Engineer: The target is a YdhG-like domain-containing protein from Pseudomonadota: MPRPDKTRFASHDQYIAAQTPTVQAILTEIQRRVETQVPEAVRCIGYNMPAFRRGKIFFYFAAFKKHIGIYPPVTADQALIASLAPFRGPKGNLSFRLDQPMPYELIAHVAEALAAQYCSDGSPPPRST

The starting binder is a 63-residue minibinder: SEIEEEEEEFLEEQLEIAREILEENGASEKAIRKILEAHRRAWQENAAPFDEDDVLDLIEKLQ

Folding the sequences together gives this model.
């Protein structure tokens, strides 16, 4: 059993249904945008968090009290990283506050970039060491 | 900060899940502690959860 005050989620639908109506709408739109941008993405749960995989998990998104967190950080697309500056923390983690407009198109670009970074279409990952 | 506090609570949830995976796969308590500390460090440095399959790979590495 998980801790008494924690629900173990088995699906995106279960996770989203547990949120407030405003957060439900936000998470549903993020889900739709990711699936449009990365059509081969498969929904899954990793570490009790809704995620997408294409083979490997490349995109996690979670609701907190005051923000949406998106993981892991983008590291390979400098133009995108620059566009993310208002939302990017010191470690590269992304925080999108619930009291601000949600930049869905930018989030979709993040999903595409992370899919390319972690889930190459059979190409070997870049190595420089 | 408020974001750091929320992410620390979330990290504890991740560590609980990782411990359950490790226990289900027969990891020793010593291996569990090493792997959870590595996960904590990776999260605190990069905000990047391990893929659950990566946790299992770490068991092999520590044996």
């Amino acid at each position: 059993m998980p801790r008494p005050d924690k629900t173990r989620f088995a699906s995106h639908d279960q996770y989203i249904a547990a949120q407030t109506p405003t957060v439900q709408a936000i998470l549903t739109e993020i889900q739709r945008r990711v699936e449009t941008q990365v059509p081969e993405a498969v929904r899954c749960i990793g570490y009790n968090m809704p995620a997408f995989r294409r083979g490997k998990i490349f995109f996690y998104f979670a609701a907190f009290k005051k923000h949406i967190g998106i993981y892991p950080p983008v590291t390979a697309d400098q133009a995108l990283i620059a566009s993310l500056a208002p939302f990017r923390g010191p470690k590269g983690n992304l925080s999108f506050r619930l009291d601000q407009p949600m930049p869905y198109e930018l989030i979709a670009h993040v999903a595409e970039a992370l899919a390319a970074q972690y889930c190459s279409d059979g190409s070997p990952p870049p190595r420089s060491t | 900060s408020e974001i750091e506090e929320e992410e620390e609570e979330f990290l504890e949830e991740q560590l609980e899940i990782a411990r359950e995976i490790l226990e289900e796969n027969g990891a020793s308590e010593k291996a569990i502690r090493k792997i959870l500390e590595a996960h904590r460090r990776a999260w605190q440095e990069n905000a990047a959860p391990f893929d659950e399959d990566d946790v299992l790979d770490l068991i092999e590495k520590l044996q």

Where does it sit?

Analyst: Its first two helices and the following loop cover target strands and loops, including Tyr47, Met49, Tyr60, Phe64 and Tyr71, with Arg8, Lys56 and Lys66 nearby. All structures and binding effects here are model predictions, not experimental findings.

Engineer: In the binder's loop, Ala47 contacts target Asn93, Ala48 grazes Pro72 and Pro73, and Pro49 rests against Tyr47, Tyr60 and Tyr71. What happens to predicted binding with A47F+A48R+P49M?

Analyst: It improves, making this mutant the reference. Phe47 reaches target Tyr71, Pro73, Lys91 and Asn93, and Arg48 meets Tyr118. Binder Met49 keeps the tyrosines and adds the target's Met49, though binder Glu52 leaves Tyr47. Larger side chains probably fill unused space, but the credit is shared.

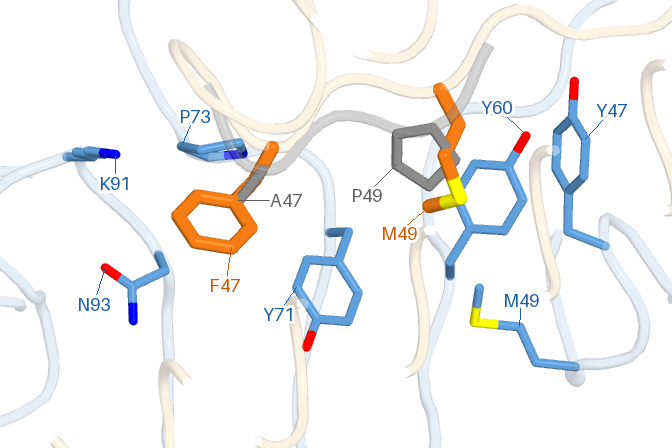
P49M and A47F near target Tyr47, Tyr60 and Tyr71, with old side chains gray, new ones orange and target residues blue. Throughout, dashed lines are the polar contacts of just the one model drawn; the text goes by what most predictions agree on, which may be fewer bonds.

Engineer: Binder Glu2 forms a salt bridge with target Lys66, Arg48 contacts Tyr118, Asp51 brushes Lys56, Ile57 and Tyr60, and Glu13 has no steady partner. Does E2D+E13Y+R48N+D51E change the modelled hold?

Analyst: Yes, it weakens sharply, with no reliable placement. Shortening residues 2 and 48 may put their partners out of reach.

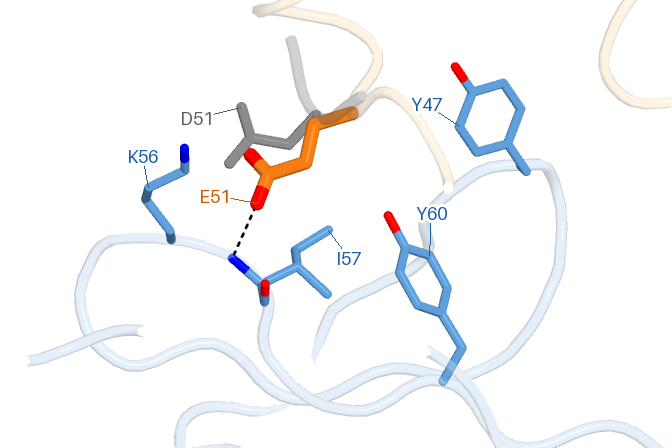
D51E near target Lys56, Ile57 and Tyr60.

Engineer: Binder Glu20 pairs with target Arg8. Summarise the predicted consequence of E20D.

Analyst: Essentially unaltered binding, so the reference stays. Aspartate keeps the salt bridge, suggesting that either acid's length will do.

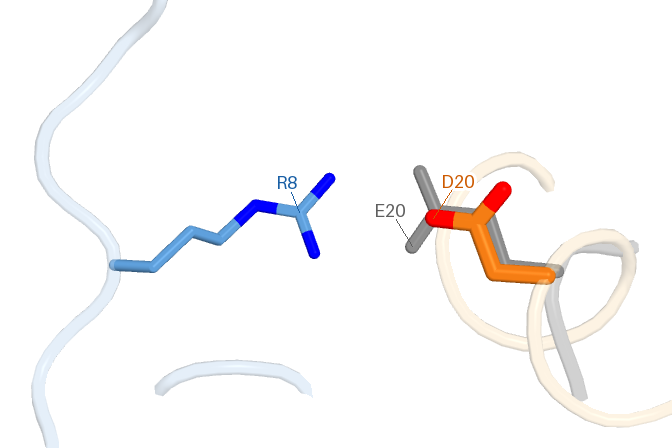
E20D beside target Arg8.

Engineer: Is E6R+E20Q+F50L+D51V predicted to be neutral? Besides positions 20 and 51, it alters binder Glu6, against target Phe64, and Phe50, which has a backbone hydrogen bond to Tyr47.

Analyst: No, it's very detrimental, and the pose is uncertain. Removing acids and adding arginine plausibly suits this lysine- and arginine-rich site poorly.

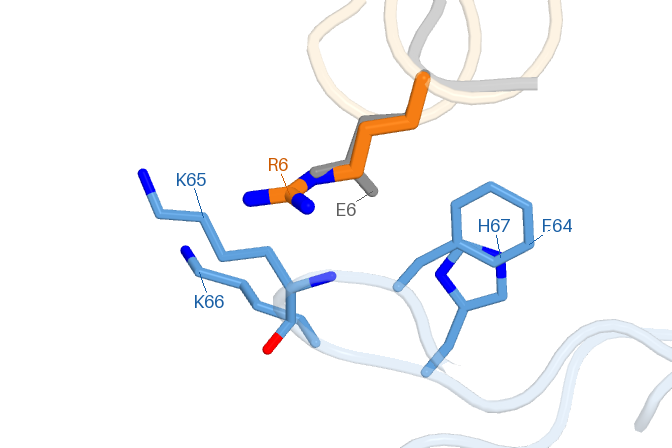
E6R, overlaid on the reference pose, near target Phe64, Lys65 and Lys66.

Engineer: Binder Ala18 skims target Tyr47, Gln44 has a backbone hydrogen bond to Lys91, and Phe47 lies against Tyr71 and Pro73. Which way does predicted binding move with A18Y+Q44H+F47N?

Analyst: Steeply downward, without a dependable pose. Losing the ring at binder position 47 is a plausible cause, though it isn't isolated.

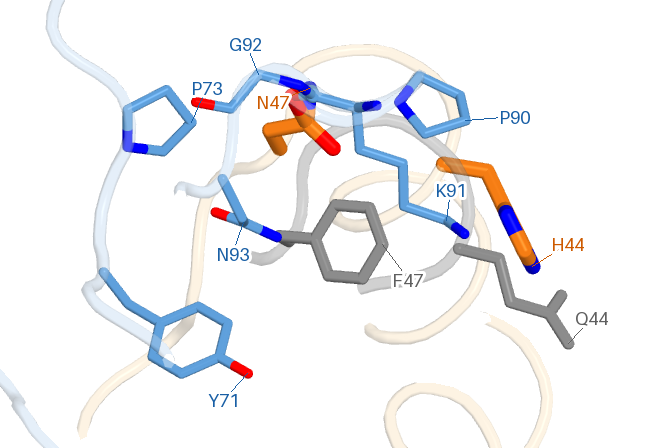
F47N and Q44H near target Tyr71, Pro73 and Lys91.

Engineer: Binder Phe10 sits against target Met49 and Phe64. What does the model expect from F10W+E13S+E20D?

Analyst: Much weaker binding and no settled arrangement. E20D is tolerated alone, so suspicion falls on tryptophan's bulk or the loss of Glu13.

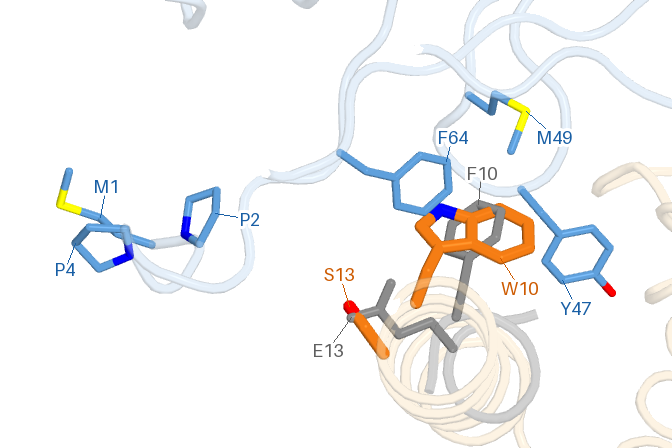
F10W and E13S near target Tyr47, Met49 and Phe64.

Engineer: With only F50L, at the residue whose backbone bonds to target Tyr47, is the predicted hold any different?

Analyst: Not really, and the reference stands. The bond survives, as a main-chain interaction can without the ring. F50L alone therefore doesn't explain the earlier combination's decline.

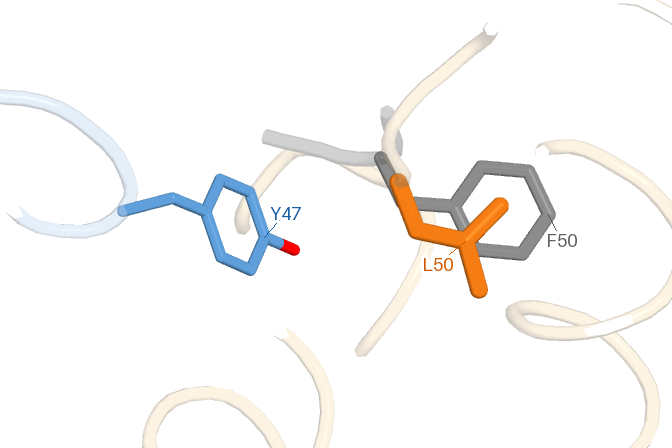
F50L beside target Tyr47.

Engineer: Binder Ile3 contacts target His67 and Ser95, Asn46 grazes Pro73 and Lys91, and Glu13 remains unpaired. What is the computed effect of I3E+E13F+N46K?

Analyst: Greatly reduced binding, with no trustworthy pose. Position 3 loses nonpolar packing and Lys46 may repel target Lys91, but either cause is conjecture.

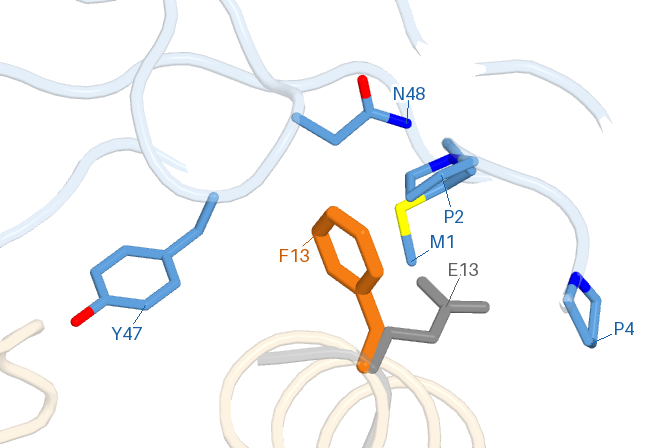
E13F, overlaid on the reference pose, near target Pro2, Tyr47 and Asn48.

Engineer: Back to binder Phe10, against target Met49 and Phe64. Is F10L neutral in the predictions?

Analyst: No, it's highly beneficial and becomes the reference. Leu10 keeps both partners and adds target Tyr71, while binder Glu13 now touches and hydrogen-bonds to Asn48. The smaller hydrophobic side chain probably lets the helix seat better.

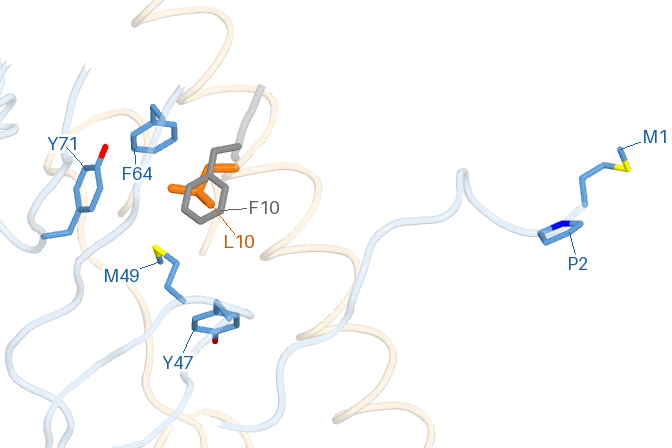
F10L among target Met49, Phe64 and Tyr71.

Engineer: Binder Glu6 now bonds to target Lys65's backbone, Glu13 pairs with Lys6, and Glu16 and Glu20 pair with Arg8. Which direction is predicted for E6M+E13K+E16I+E20K?

Analyst: Far downward, with no credible placement. The acids behind those interactions disappear, and the new lysines likely repel target Lys6 and Arg8.

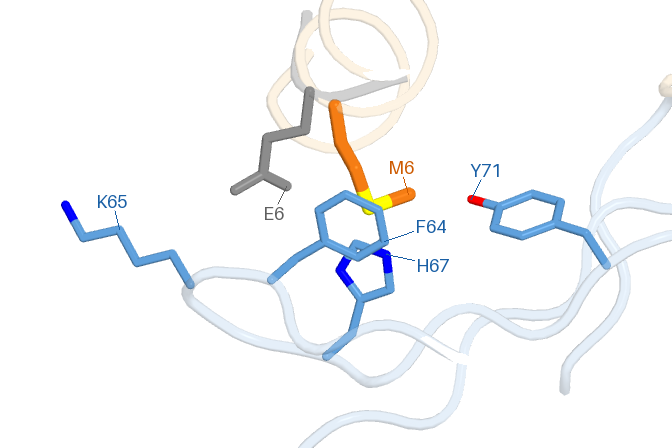
E6M, overlaid on the reference pose, near target Phe64 and Lys65.

Engineer: Binder Ile17 lies against target Arg8, Tyr47 and Asn48, His39 contacts Tyr47, and Glu45 brushes Lys91. What happens to modelled binding with I17Y+H39M+E45Q?

Analyst: It gets much weaker. Tyr17 retains only Tyr47, Met39 hardly reaches it, and Gln45 has no stable contact. Binder Glu6, Glu7 and Glu13 lose hydrogen bonds to target Lys65, Tyr71 and Asn48, suggesting the first helix shifts.

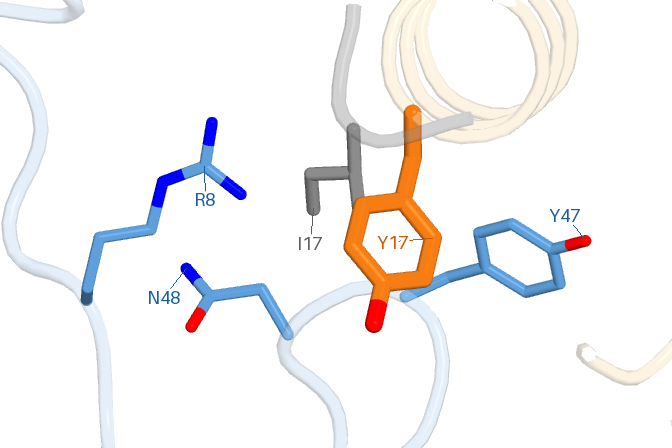
I17Y near target Arg8, Tyr47 and Asn48.

Engineer: Binder Glu12 has no regular partner, Met49 nestles among the target's tyrosines and methionine, and Asp54 pairs with Lys56. Does E12A+M49R+D54N alter the predicted hold?

Analyst: Yes, it drops severely, leaving the pose unresolved. Putting charge in a largely nonpolar patch and removing a salt bridge could both hurt.

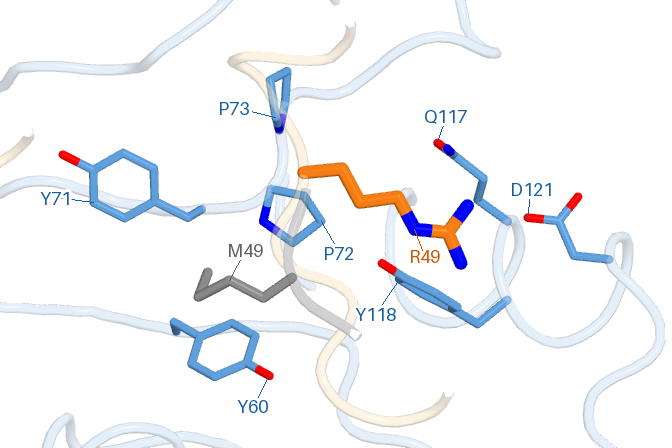
M49R, overlaid on the reference pose, near target Tyr60, Tyr71 and Tyr118.

Engineer: Binder Leu10 contacts target Met49, Phe64 and Tyr71, Glu16 pairs with Arg8, and Glu45 skims Lys91. Summarise the prediction for L10I+E16K+E45Y.

Analyst: Heavily reduced binding and no convincing pose. Isoleucine's branching may fit poorly, or Lys16 may repel target Arg8; this mutant can't separate them.

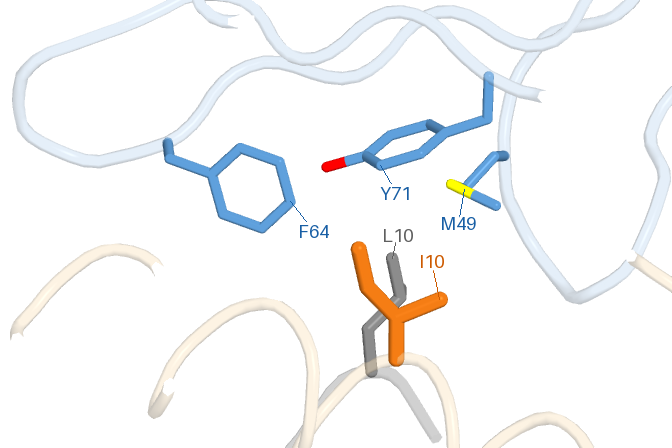
L10I among target Met49, Phe64 and Tyr71.

Engineer: Binder Ile3 touches target His67, Glu7 hydrogen-bonds to Tyr71 and Asn93, Ala18 grazes Tyr47, and Glu20 pairs with Arg8. Is I3M+E7F+A18I+E20L expected to be neutral?

Analyst: No, it's strongly detrimental, with no reliable arrangement. Phenylalanine and leucine cannot make the glutamates' polar bonds, which may account for it.

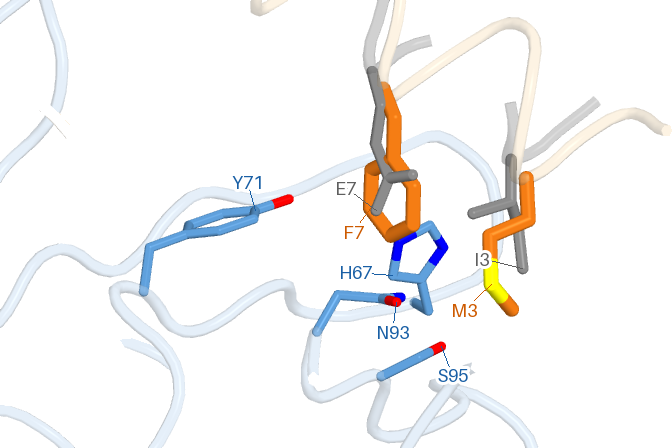
E7F and I3M near target His67, Tyr71 and Asn93.

Engineer: Which way does computed binding go with L10R, replacing the leucine against target Met49, Phe64 and Tyr71?

Analyst: Sharply downward. Of those partners, Arg10 keeps only Met49, and a new bond from binder Asp51 to target Ile57's backbone doesn't compensate. This hydrophobic spot apparently accommodates charge badly.

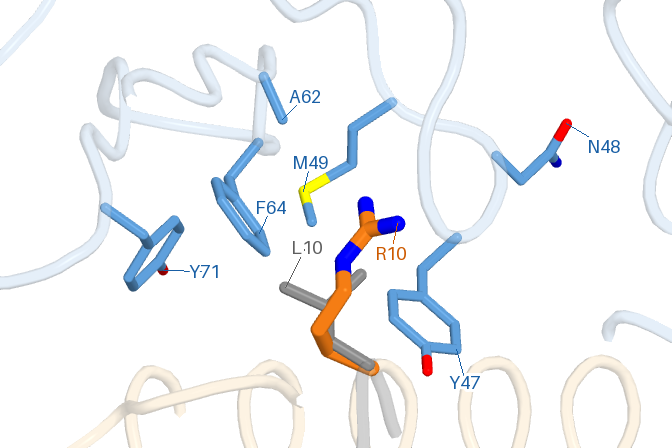
L10R near target Met49, Phe64 and Tyr71.

Engineer: Binder Ile3 contacts target His67 and Ala18 skims Tyr47, while Glu52 and Leu56 have no steady target partners. What happens to predicted binding with I3V+A18L+E52P+L56E?

Analyst: It improves, giving a new reference. Val3 and Leu18 keep similar contacts, and Glu56 remains unengaged. Pro52 settles against target Tyr47 and Ile57, binder Asp51 bonds to Ile57's backbone, and Asp53 pairs with target Arg53. Proline may organise the loop, though its contribution isn't isolated.

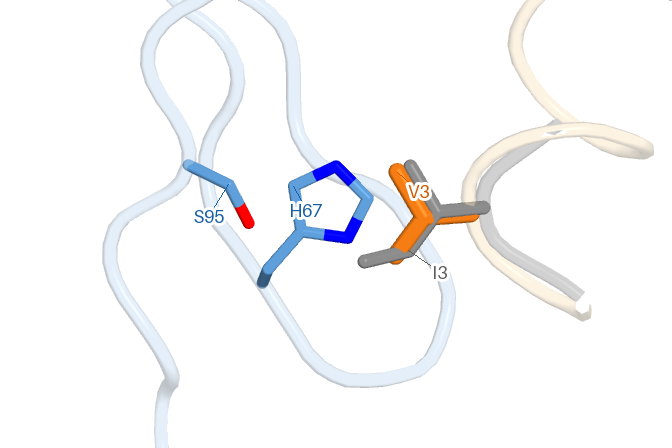
I3V near target His67 and Ser95.

Engineer: If we swap that proline, against target Tyr47 and Ile57, using P52F, does the modelled hold change?

Analyst: Yes, it weakens greatly. Phe52 finds no stable contact, binder Asp53 loses target Arg53, and Glu7 loses its bond to Tyr71. Proline's compact shape and constrained backbone seem to matter more than hydrophobicity alone.

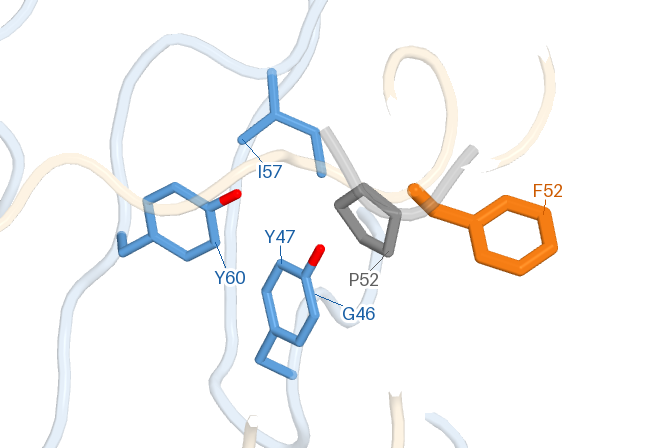
P52F near target Tyr47, Ile57 and Tyr60.

Engineer: Binder Gln44 has its backbone bond to target Lys91. What is the predicted consequence of Q44W?

Analyst: Reduced binding. That bond persists, but binder Val3 leaves target His67 and Glu7 loses its bond to Tyr71. The bulky ring may tilt the binder, though local contacts don't explain it.

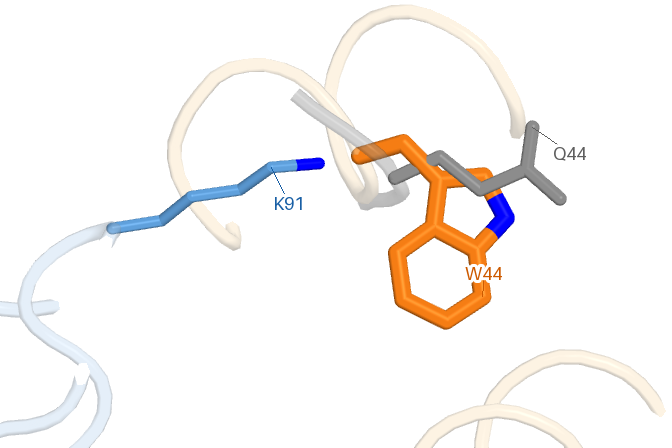
Q44W beside target Lys91.

Engineer: Which design comes out best overall?

Analyst: The one carrying A47F+A48R+P49M, F10L and I3V+A18L+E52P+L56E. It has a confidently modelled interface and far better predicted binding than the start: SEVEEEEEELLEEQLEILREILEENGASEKAIRKILEAHRRAWQENFRMFDPDDVEDLIEKLQ

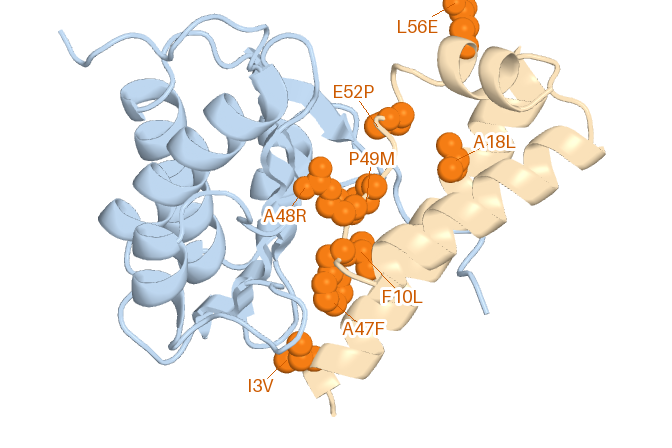
The final complex, with the target pale blue, the binder pale orange and side chains that differ from the start as orange spheres.

Engineer: What does this target want from a binder?

Analyst: The predictions favor a closely fitted hydrophobic centre. Single mutations give the clearest evidence: binder Leu10 against target Met49, Phe64 and Tyr71, and Pro52 against Tyr47 and Ile57. Binder Ile17, His39, Trp43, Phe47 and Met49 cover the target's tyrosines, though none is tested alone.

Around that centre, the models favor acids: binder Glu2, Glu13, Glu20 and Asp53 face target Lys66, Lys6, Arg8 and Arg53, while Glu6 and Glu7 supply hydrogen bonds. Position 20 tolerates aspartate, and position 50, which bonds through its backbone, tolerates leucine. The predictions argue against arginine or phenylalanine at 10, phenylalanine at 52, tryptophan at 44, and combinations that strip acids from the first helix or make them basic.